# Tuning a nanobody against a PH domain, mutation by mutation

The target was a pleckstrin homology (PH) domain from rat Arf-GAP with dual PH domain-containing protein 2. The binding site ran across a set of strands, over the neighbouring loops and onto the start of a helix, presenting a mix of aromatic and charged side chains. All structures and outcomes here were computed, and none was measured.

Target sequence: PGDREGFLWKRGRDNSQFLRRRFVLLSREGLLKYYTKEEGKTPKAIINIKDLNATFQTEKIGHPHGLQITYRKEGQTRNLFVYHDSGKEIVDWFNALRAARL

Starting nanobody sequence: QVKLEESGGGSVQTGGSLRLTCAASGRTSSIGSMGWFRQAPGKEREFVSGIGWSDGLAGYADSVKGRFTISRDNAKNTVDLQMNSLKPEDTAIYYCAAKVAVRPREEEVEVTYWGQGTQVTVSS

Predicted complex (target, then binder):
Amino acid sequence: PGDREGFLWKRGRDNSQFLRRRFVLLSREGLLKYYTKEEGKTPKAIINIKDLNATFQTEKIGHPHGLQITYRKEGQTRNLFVYHDSGKEIVDWFNALRAARL
Amino acid sequence: QVKLEESGGGSVQTGGSLRLTCAASGRTSSIGSMGWFRQAPGKEREFVSGIGWSDGLAGYADSVKGRFTISRDNAKNTVDLQMNSLKPEDTAIYYCAAKVAVRPREEEVEVTYWGQGTQVTVSS
Repeated sequence: PGDREGFLWKRGRDNSQFLRRRFVLLSREGLLKYYTKEEGKTPKAIINIKDLNATFQTEKIGHPHGLQITYRKEGQTRNLFVYHDSGKEIVDWFNALRAARL
Repeated sequence: QVKLEESGGGSVQTGGSLRLTCAASGRTSSIGSMGWFRQAPGKEREFVSGIGWSDGLAGYADSVKGRFTISRDNAKNTVDLQMNSLKPEDTAIYYCAAKVAVRPREEEVEVTYWGQGTQVTVSS
């Protein structure tokens, strides 16, 4: 499995509107990062892939091509809700995350 | 800047079928996806089905899988929802929605445009 980078629509704070965020998967390091600025160098979040699980989700996201990424941080369960306008793209993200976990 | 108009609602008995249509007009070039939500009295609006505008790939809420089919017509800027095997719990106002990317500042934001809704009533 290789690295992957791209943009996903991510639900913002307080279940607000979706915002376009850059996601970076570093397979060898086992990390998923995302950034709040398109050109930013400091990630908003860094998630250890062994601590996450991704599932397809439509109802909670309100979009046909979405993922619910559940992970633990400081003993708390957290959820990222992301989607892409392309169904193929979201499937490729799901597969990349799954492969990186193995 | 995107206008959505629903049609096709009405009353049917349990087991019946209806087909909803939503026509989009205005600045439709930036639509990323379209779909349907519904709201029953006293309940929150819930996702029913959606379809990616460019790739035509559909998704459905669990409660409607196998009974509802969404399709699109890019030339007419329409989406249809074919609703079969209707049940009383499908009774709701059905709203068409279009999701559009806009860039009001440095970041892109998703905006949802809504139709006025069309009533679907399924009797026992």

Residues are numbered sequentially along each chain, with no antibody numbering scheme. In the starting model, the nanobody's CDR3 loop lay along the target strand running from Gln17 to Arg21, while its CDR2 and framework met the target loop from Thr58 to His65. A script chose the mutations, and each candidate was built on and compared with the current lead, initially the starting design.

## p.Gly52Ser and p.Asp55Val

Both mutations fell in CDR2. Gly52 had only grazed the target's Pro64, His65 and Asp85, while Asp55 hydrogen-bonded to the backbone of target Gly87.

The candidate ranked far worse and had no reliable pose. Valine cannot make aspartate's side-chain hydrogen bond, and serine may have crowded a tight spot, but the pair could not separate these explanations.

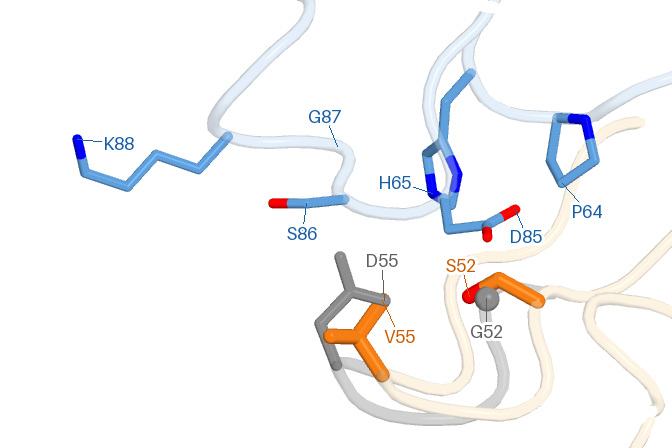
p.Gly52Ser and p.Asp55Val near target Pro64, His65, Asp85 and Gly87, with old side chains in gray, new ones in orange and target residues in blue. The close-ups each come from a single predicted structure, whose polar contacts are dashed; the text counts only contacts that most of the models share.

## p.Glu107Leu and p.Glu108Ile

In CDR3, Glu107 rested on target Leu19 and formed a salt bridge with Arg21. Glu108 touched target Trp9 and held Arg20 through both a salt bridge and a backbone-to-backbone hydrogen bond.

This pair came out far behind in the prediction, which could not place the nanobody with confidence. Removing neighbouring acids opposite the target's arginines may have cost too much charge complementarity, though neither mutation could be blamed individually.

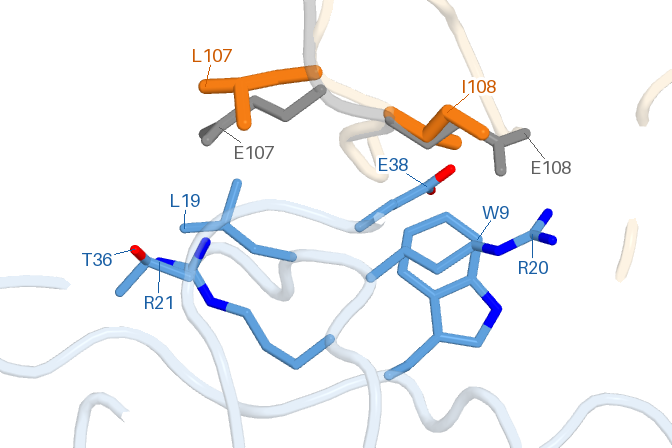
p.Glu107Leu and p.Glu108Ile beside target Trp9, Leu19, Arg20 and Arg21.

## p.Ala101Val

Ala101, also in CDR3, set its methyl group against target Trp9. With valine there, the candidate was inferior by the score.

Valine still touched the tryptophan, but the backbone hydrogen bond between binder Glu108 and target Arg20 disappeared. The branched side chain may have nudged the loop away from the target strand.

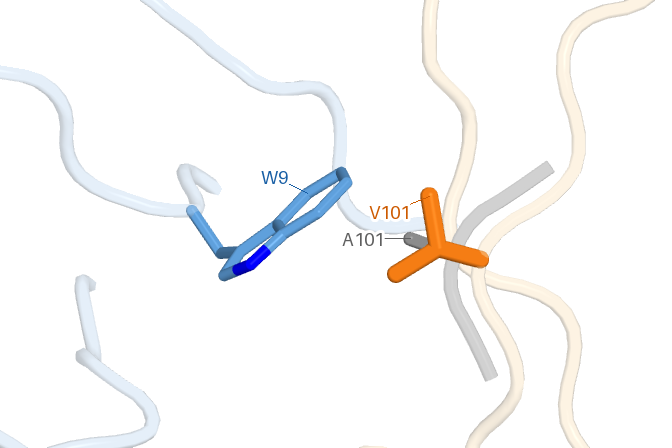
p.Ala101Val next to target Trp9.

## p.Glu110Arg

Glu110 in CDR3 lay against the target's Trp9, Phe18 and Tyr83, hydrogen-bonding to the Phe18 backbone and to Tyr83. The arginine candidate was expected to be a weaker binder.

Arginine kept those hydrogen bonds and gained a salt bridge with target Asp85, but no longer packed against Phe18 or Tyr83. Elsewhere, binder Lys99 gained contact with target Tyr83, while binder Phe47, Tyr60 and Ala101 lost their contacts with target His63, Thr58 and Trp9, respectively. Accommodating the long side chain probably cost more than the salt bridge returned.

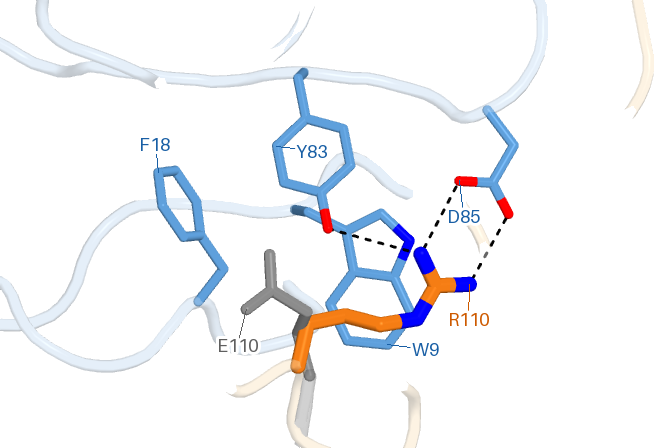
p.Glu110Arg among target Trp9, Phe18, Tyr83 and Asp85.

## p.Gly59Met

Gly59 in CDR2 made only glancing contact with target Pro64. Methionine ranked far worse, and the prediction settled on no dependable arrangement. Glycine may have left the clearance that the target's loop needed to approach the nanobody.

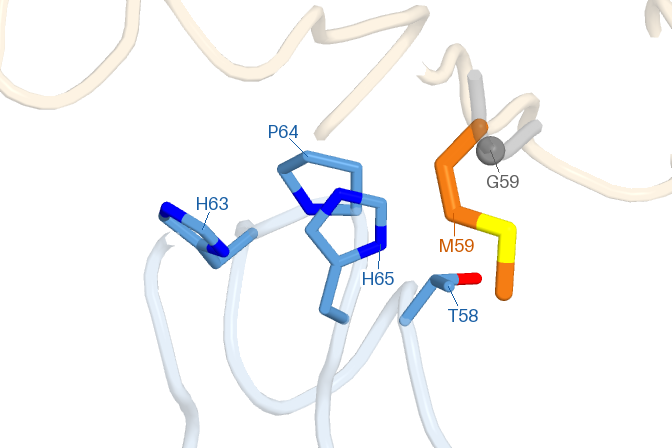
p.Gly59Met beside target Thr58, His63, Pro64 and His65.

## p.Lys99Phe and p.Pro104Tyr

These mutations put aromatic rings into CDR3. Lys99 had brushed the target's Gly62, His63 and Tyr83, and Pro104 had no consistent target contact.

The candidate came out ahead in the prediction and became the current lead, carrying both mutations forward. Phe99 packed against target His63, while Tyr104 still made no lasting contact. Binder Ser33 switched from target His63 to a hydrogen bond with Asp85, binder Glu110 gained one to target His63, and binder Glu108 lost touch with target Trp9. A ring against histidine is a plausible source of the gain, but replacing proline could also have altered the loop, so the credit belongs to the pair.

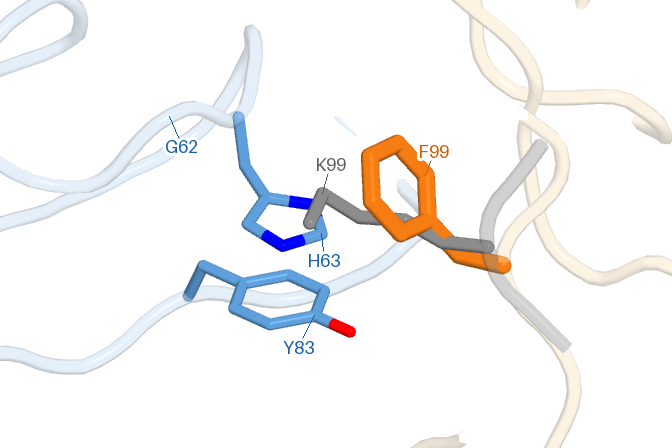
p.Lys99Phe near target Gly62, His63 and Tyr83.

## p.Glu110Tyr

In the current lead, Glu110 touched target Trp9 and Phe18, bonded to the Phe18 backbone, and hydrogen-bonded to target His63 and Tyr83.

Tyrosine was predicted to destabilize the complex severely, leaving no trustworthy pose. Aromatic surroundings can look inviting for another ring, but this space was probably too confined for one. Flexible arginine had at least found a way to fit.

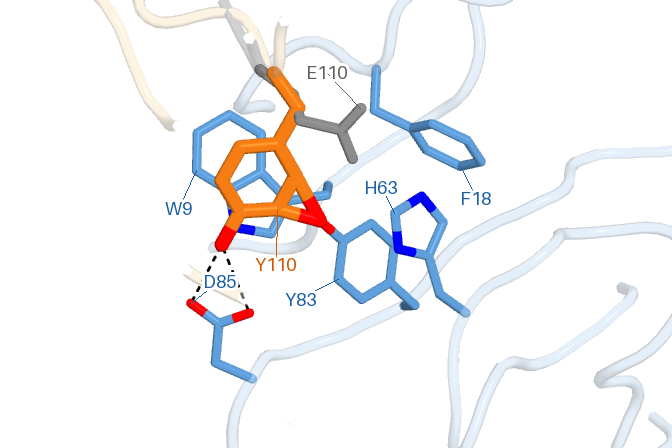
p.Glu110Tyr among target Trp9, Phe18, His63, Tyr83 and Asp85.

## p.Ala58Phe and p.Glu110Ile

Ala58 in CDR2 skimmed target Pro64 and His65, while Glu110 held its hydrogen bonds to target Phe18, His63 and Tyr83.

Together the mutations were far inferior by the score, and the binding mode became uncertain. Phenylalanine may have collided with the target loop, and isoleucine offered no side-chain hydrogen bonding. Either or both could have been responsible.

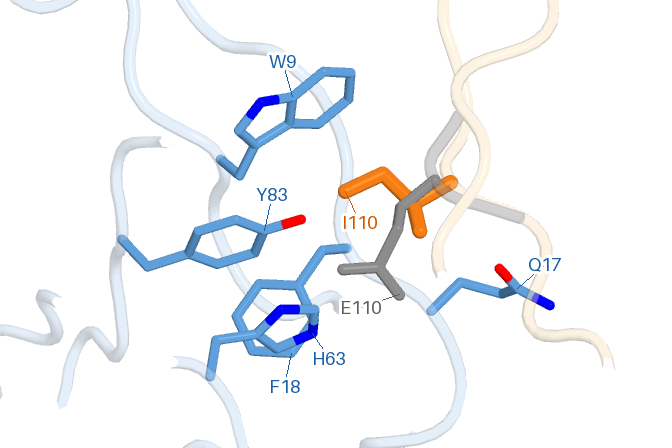
p.Glu110Ile near target Trp9, Phe18, His63 and Tyr83.

## p.Gly52Asn and p.Gly59Met

Both CDR2 glycines lightly touched target His65, with Gly52 also near target Asp85 and Gly59 near target Pro64.

The candidate ranked far worse, without a convincing docked structure. Methionine at 59 had already done that by itself in the starting design, so this result said little about asparagine at 52.

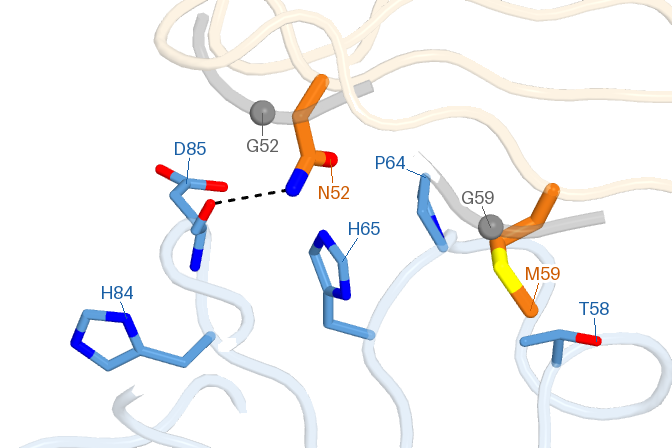
p.Gly52Asn and p.Gly59Met beside target Thr58, Pro64, His65 and Asp85.

## p.Gly52Glu

Here Gly52, at the fringe of target His65 and Asp85, was changed alone. The prediction put glutamate far behind the current lead and gave it no reliable placement.

Repulsion from target Asp85 may have contributed. However, the candidates with neutral serine and asparagine had fared similarly, albeit alongside other mutations, so lack of room or a need for glycine's flexible backbone would fit them all.

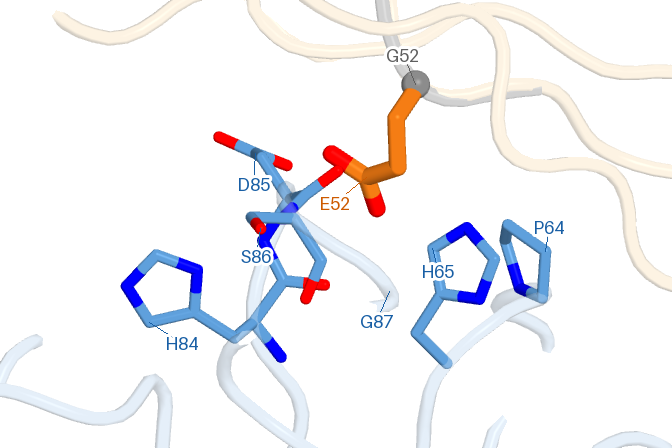
p.Gly52Glu laid onto the earlier design's pose, near target Pro64, His65, His84 and Asp85.

## p.Glu108Asp

This mutation shortened a CDR3 acid by one carbon. Glu108 had engaged target Arg20 through packing, a salt bridge and a backbone hydrogen bond.

Aspartate was predicted to stabilize the complex, and this candidate became the current lead. Asp108 kept the Arg20 interactions and restored contact with target Trp9, although it sat near the like charge of target Glu38. A closer fit against the tryptophan may explain the improvement.

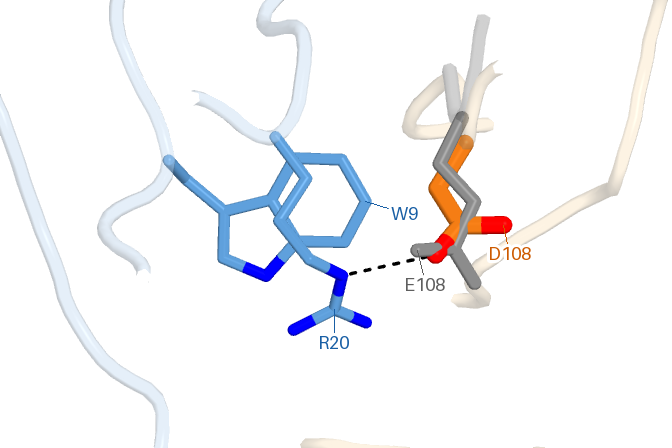
p.Glu108Asp against target Trp9 and Arg20.

## p.Gly50Leu

Gly50 in CDR2 had just a faint contact with target Pro64. Leucine was expected to make a much weaker binder, and no credible pose emerged. As at binder positions 52 and 59, a sparse contact probably marked a close approach with no room to fill.

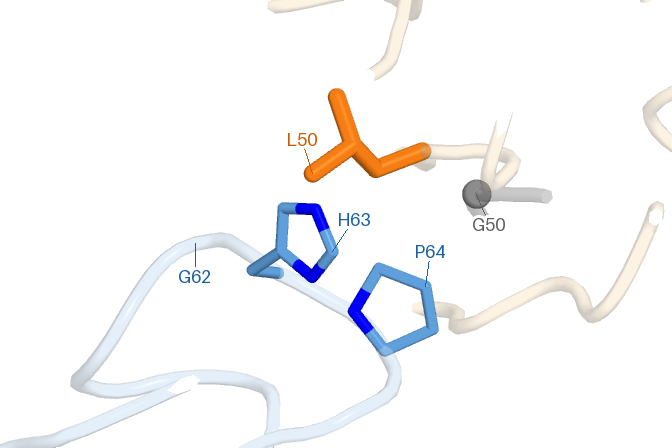
p.Gly50Leu facing target Gly62, His63 and Pro64.

## p.Glu110Ser

Glu110 still lay on target Trp9 and Phe18, with hydrogen bonds to the target's Phe18 backbone, His63 and Tyr83. The serine candidate was superior by the score and took over as the current lead.

Ser110 preserved all of this except the bond to His63, which binder Ser33 picked up again. Binder Leu57 also gained contact with target Lys88. A small polar residue apparently supplied what was needed without crowding, consistent with the poorer showing of the arginine, tyrosine and isoleucine candidates.

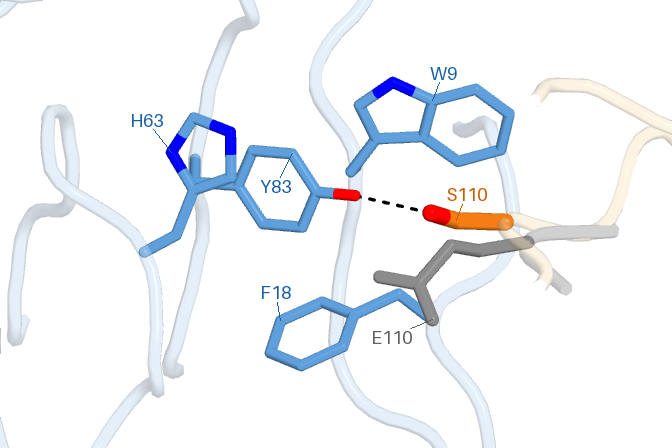
p.Glu110Ser among target Trp9, Phe18, His63 and Tyr83.

## p.Asp108Asn

Asp108 touched target Trp9 and Arg20, with a salt bridge and a backbone hydrogen bond to the latter, and sat close to target Glu38. Its neutral counterpart ranked about the same and was not carried forward.

Asn108 kept the packing and backbone bond, gave up the salt bridge and hydrogen-bonded to Glu38. Binder Arg103 lost its own salt bridge to that target glutamate. Relief from repulsion may have offset the lost attractions.

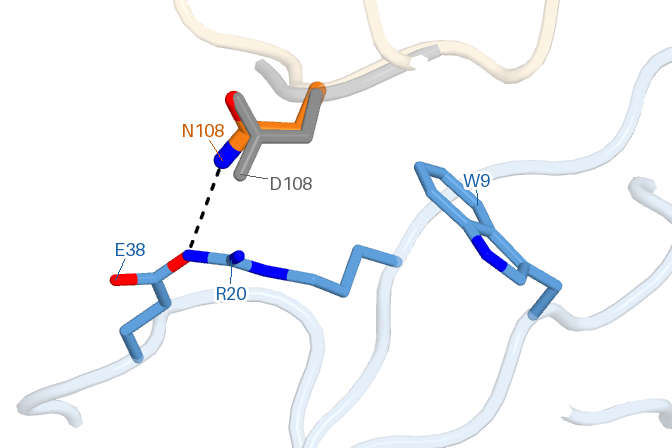
p.Asp108Asn near target Trp9, Arg20 and Glu38.

## p.Leu57Phe

Leu57 in CDR2 bonded through its backbone to target His65 and leaned on target Gly87 and Lys88. Phenylalanine came out roughly level in the prediction, so leucine stayed.

Phe57 retained the backbone bond and Gly87 contact, trading Lys88 for packing against His65. This position appeared to have room for either hydrophobic shape.

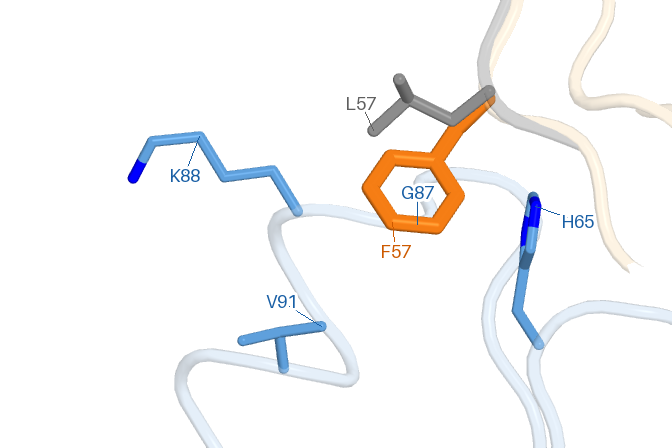
p.Leu57Phe beside target His65, Gly87, Lys88 and Val91.

## p.Asp108Trp

This mutation replaced Asp108, which touched target Trp9 and paired with target Arg20, with a large aromatic residue. The ranking was essentially unchanged, and the current lead kept aspartate.

Trp108 preserved the packing on both residues and the backbone bond to Arg20. Its salt bridge was gone, as was the one between binder Arg103 and target Glu38. Since aspartate, asparagine and tryptophan performed alike, their shared packing and backbone pairing probably mattered more than charge or size.

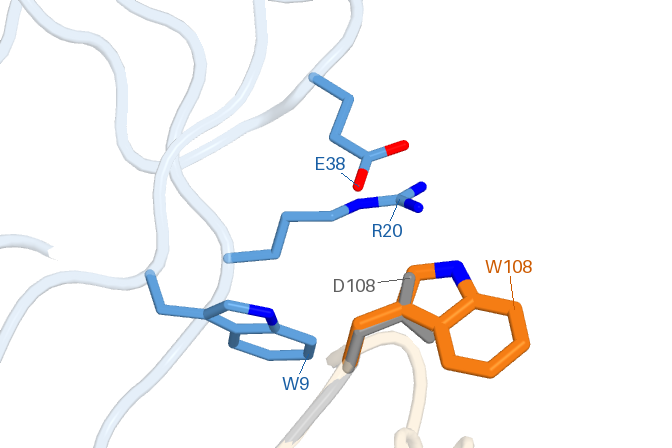
p.Asp108Trp near target Trp9, Arg20 and Glu38.

## The resulting design

The best design combined p.Lys99Phe, p.Pro104Tyr, p.Glu108Asp and p.Glu110Ser, all in CDR3. It ranked far better than the starting nanobody, and its interface was predicted with confidence.

Final sequence: QVKLEESGGGSVQTGGSLRLTCAASGRTSSIGSMGWFRQAPGKEREFVSGIGWSDGLAGYADSVKGRFTISRDNAKNTVDLQMNSLKPEDTAIYYCAAFVAVRYREEDVSVTYWGQGTQVTVSS

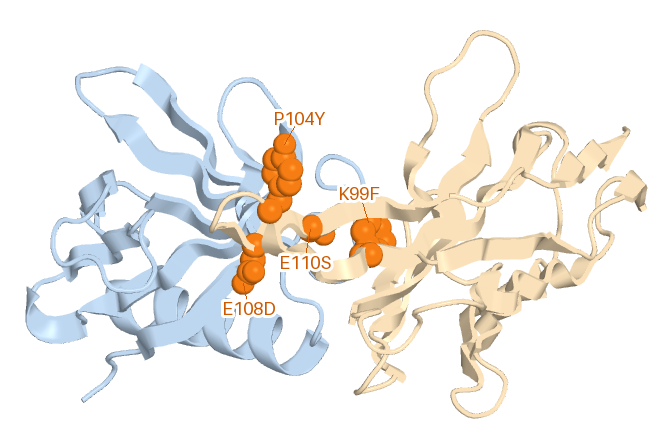
The whole final complex, with the target in pale blue, the binder in pale orange and side chains that differ from the start as orange spheres.

## What this target wants from a binder

The predictions favored a CDR3 whose backbone paired with target Phe18 and Arg20, through binder positions 110 and 108. Position 110 did best with small, polar serine, which still reached target Tyr83. Position 108 accepted varied side chains that touched target Trp9, while position 101 preferred alanine to valine against the same ring. Phe99 on target His63 was favored together with Tyr104. Binder Arg103 and Glu107 supplied complementary charges for target Glu38 and Arg21, though neither was tested alone.

Across the rest of the site, the models placed framework Phe37 and Phe47 against the target loop around Gly62, with binder Ser33 and Asp55 hydrogen-bonding to target His63, Asp85, Ser86 and Gly87. Binder position 57 took leucine or phenylalanine equally well.

The predictions argued against bulk at binder position 110, against making 107 and 108 both aliphatic, and against replacing the CDR2 glycines at 50, 52 and 59, where the target seemed to want clearance more than extra contact.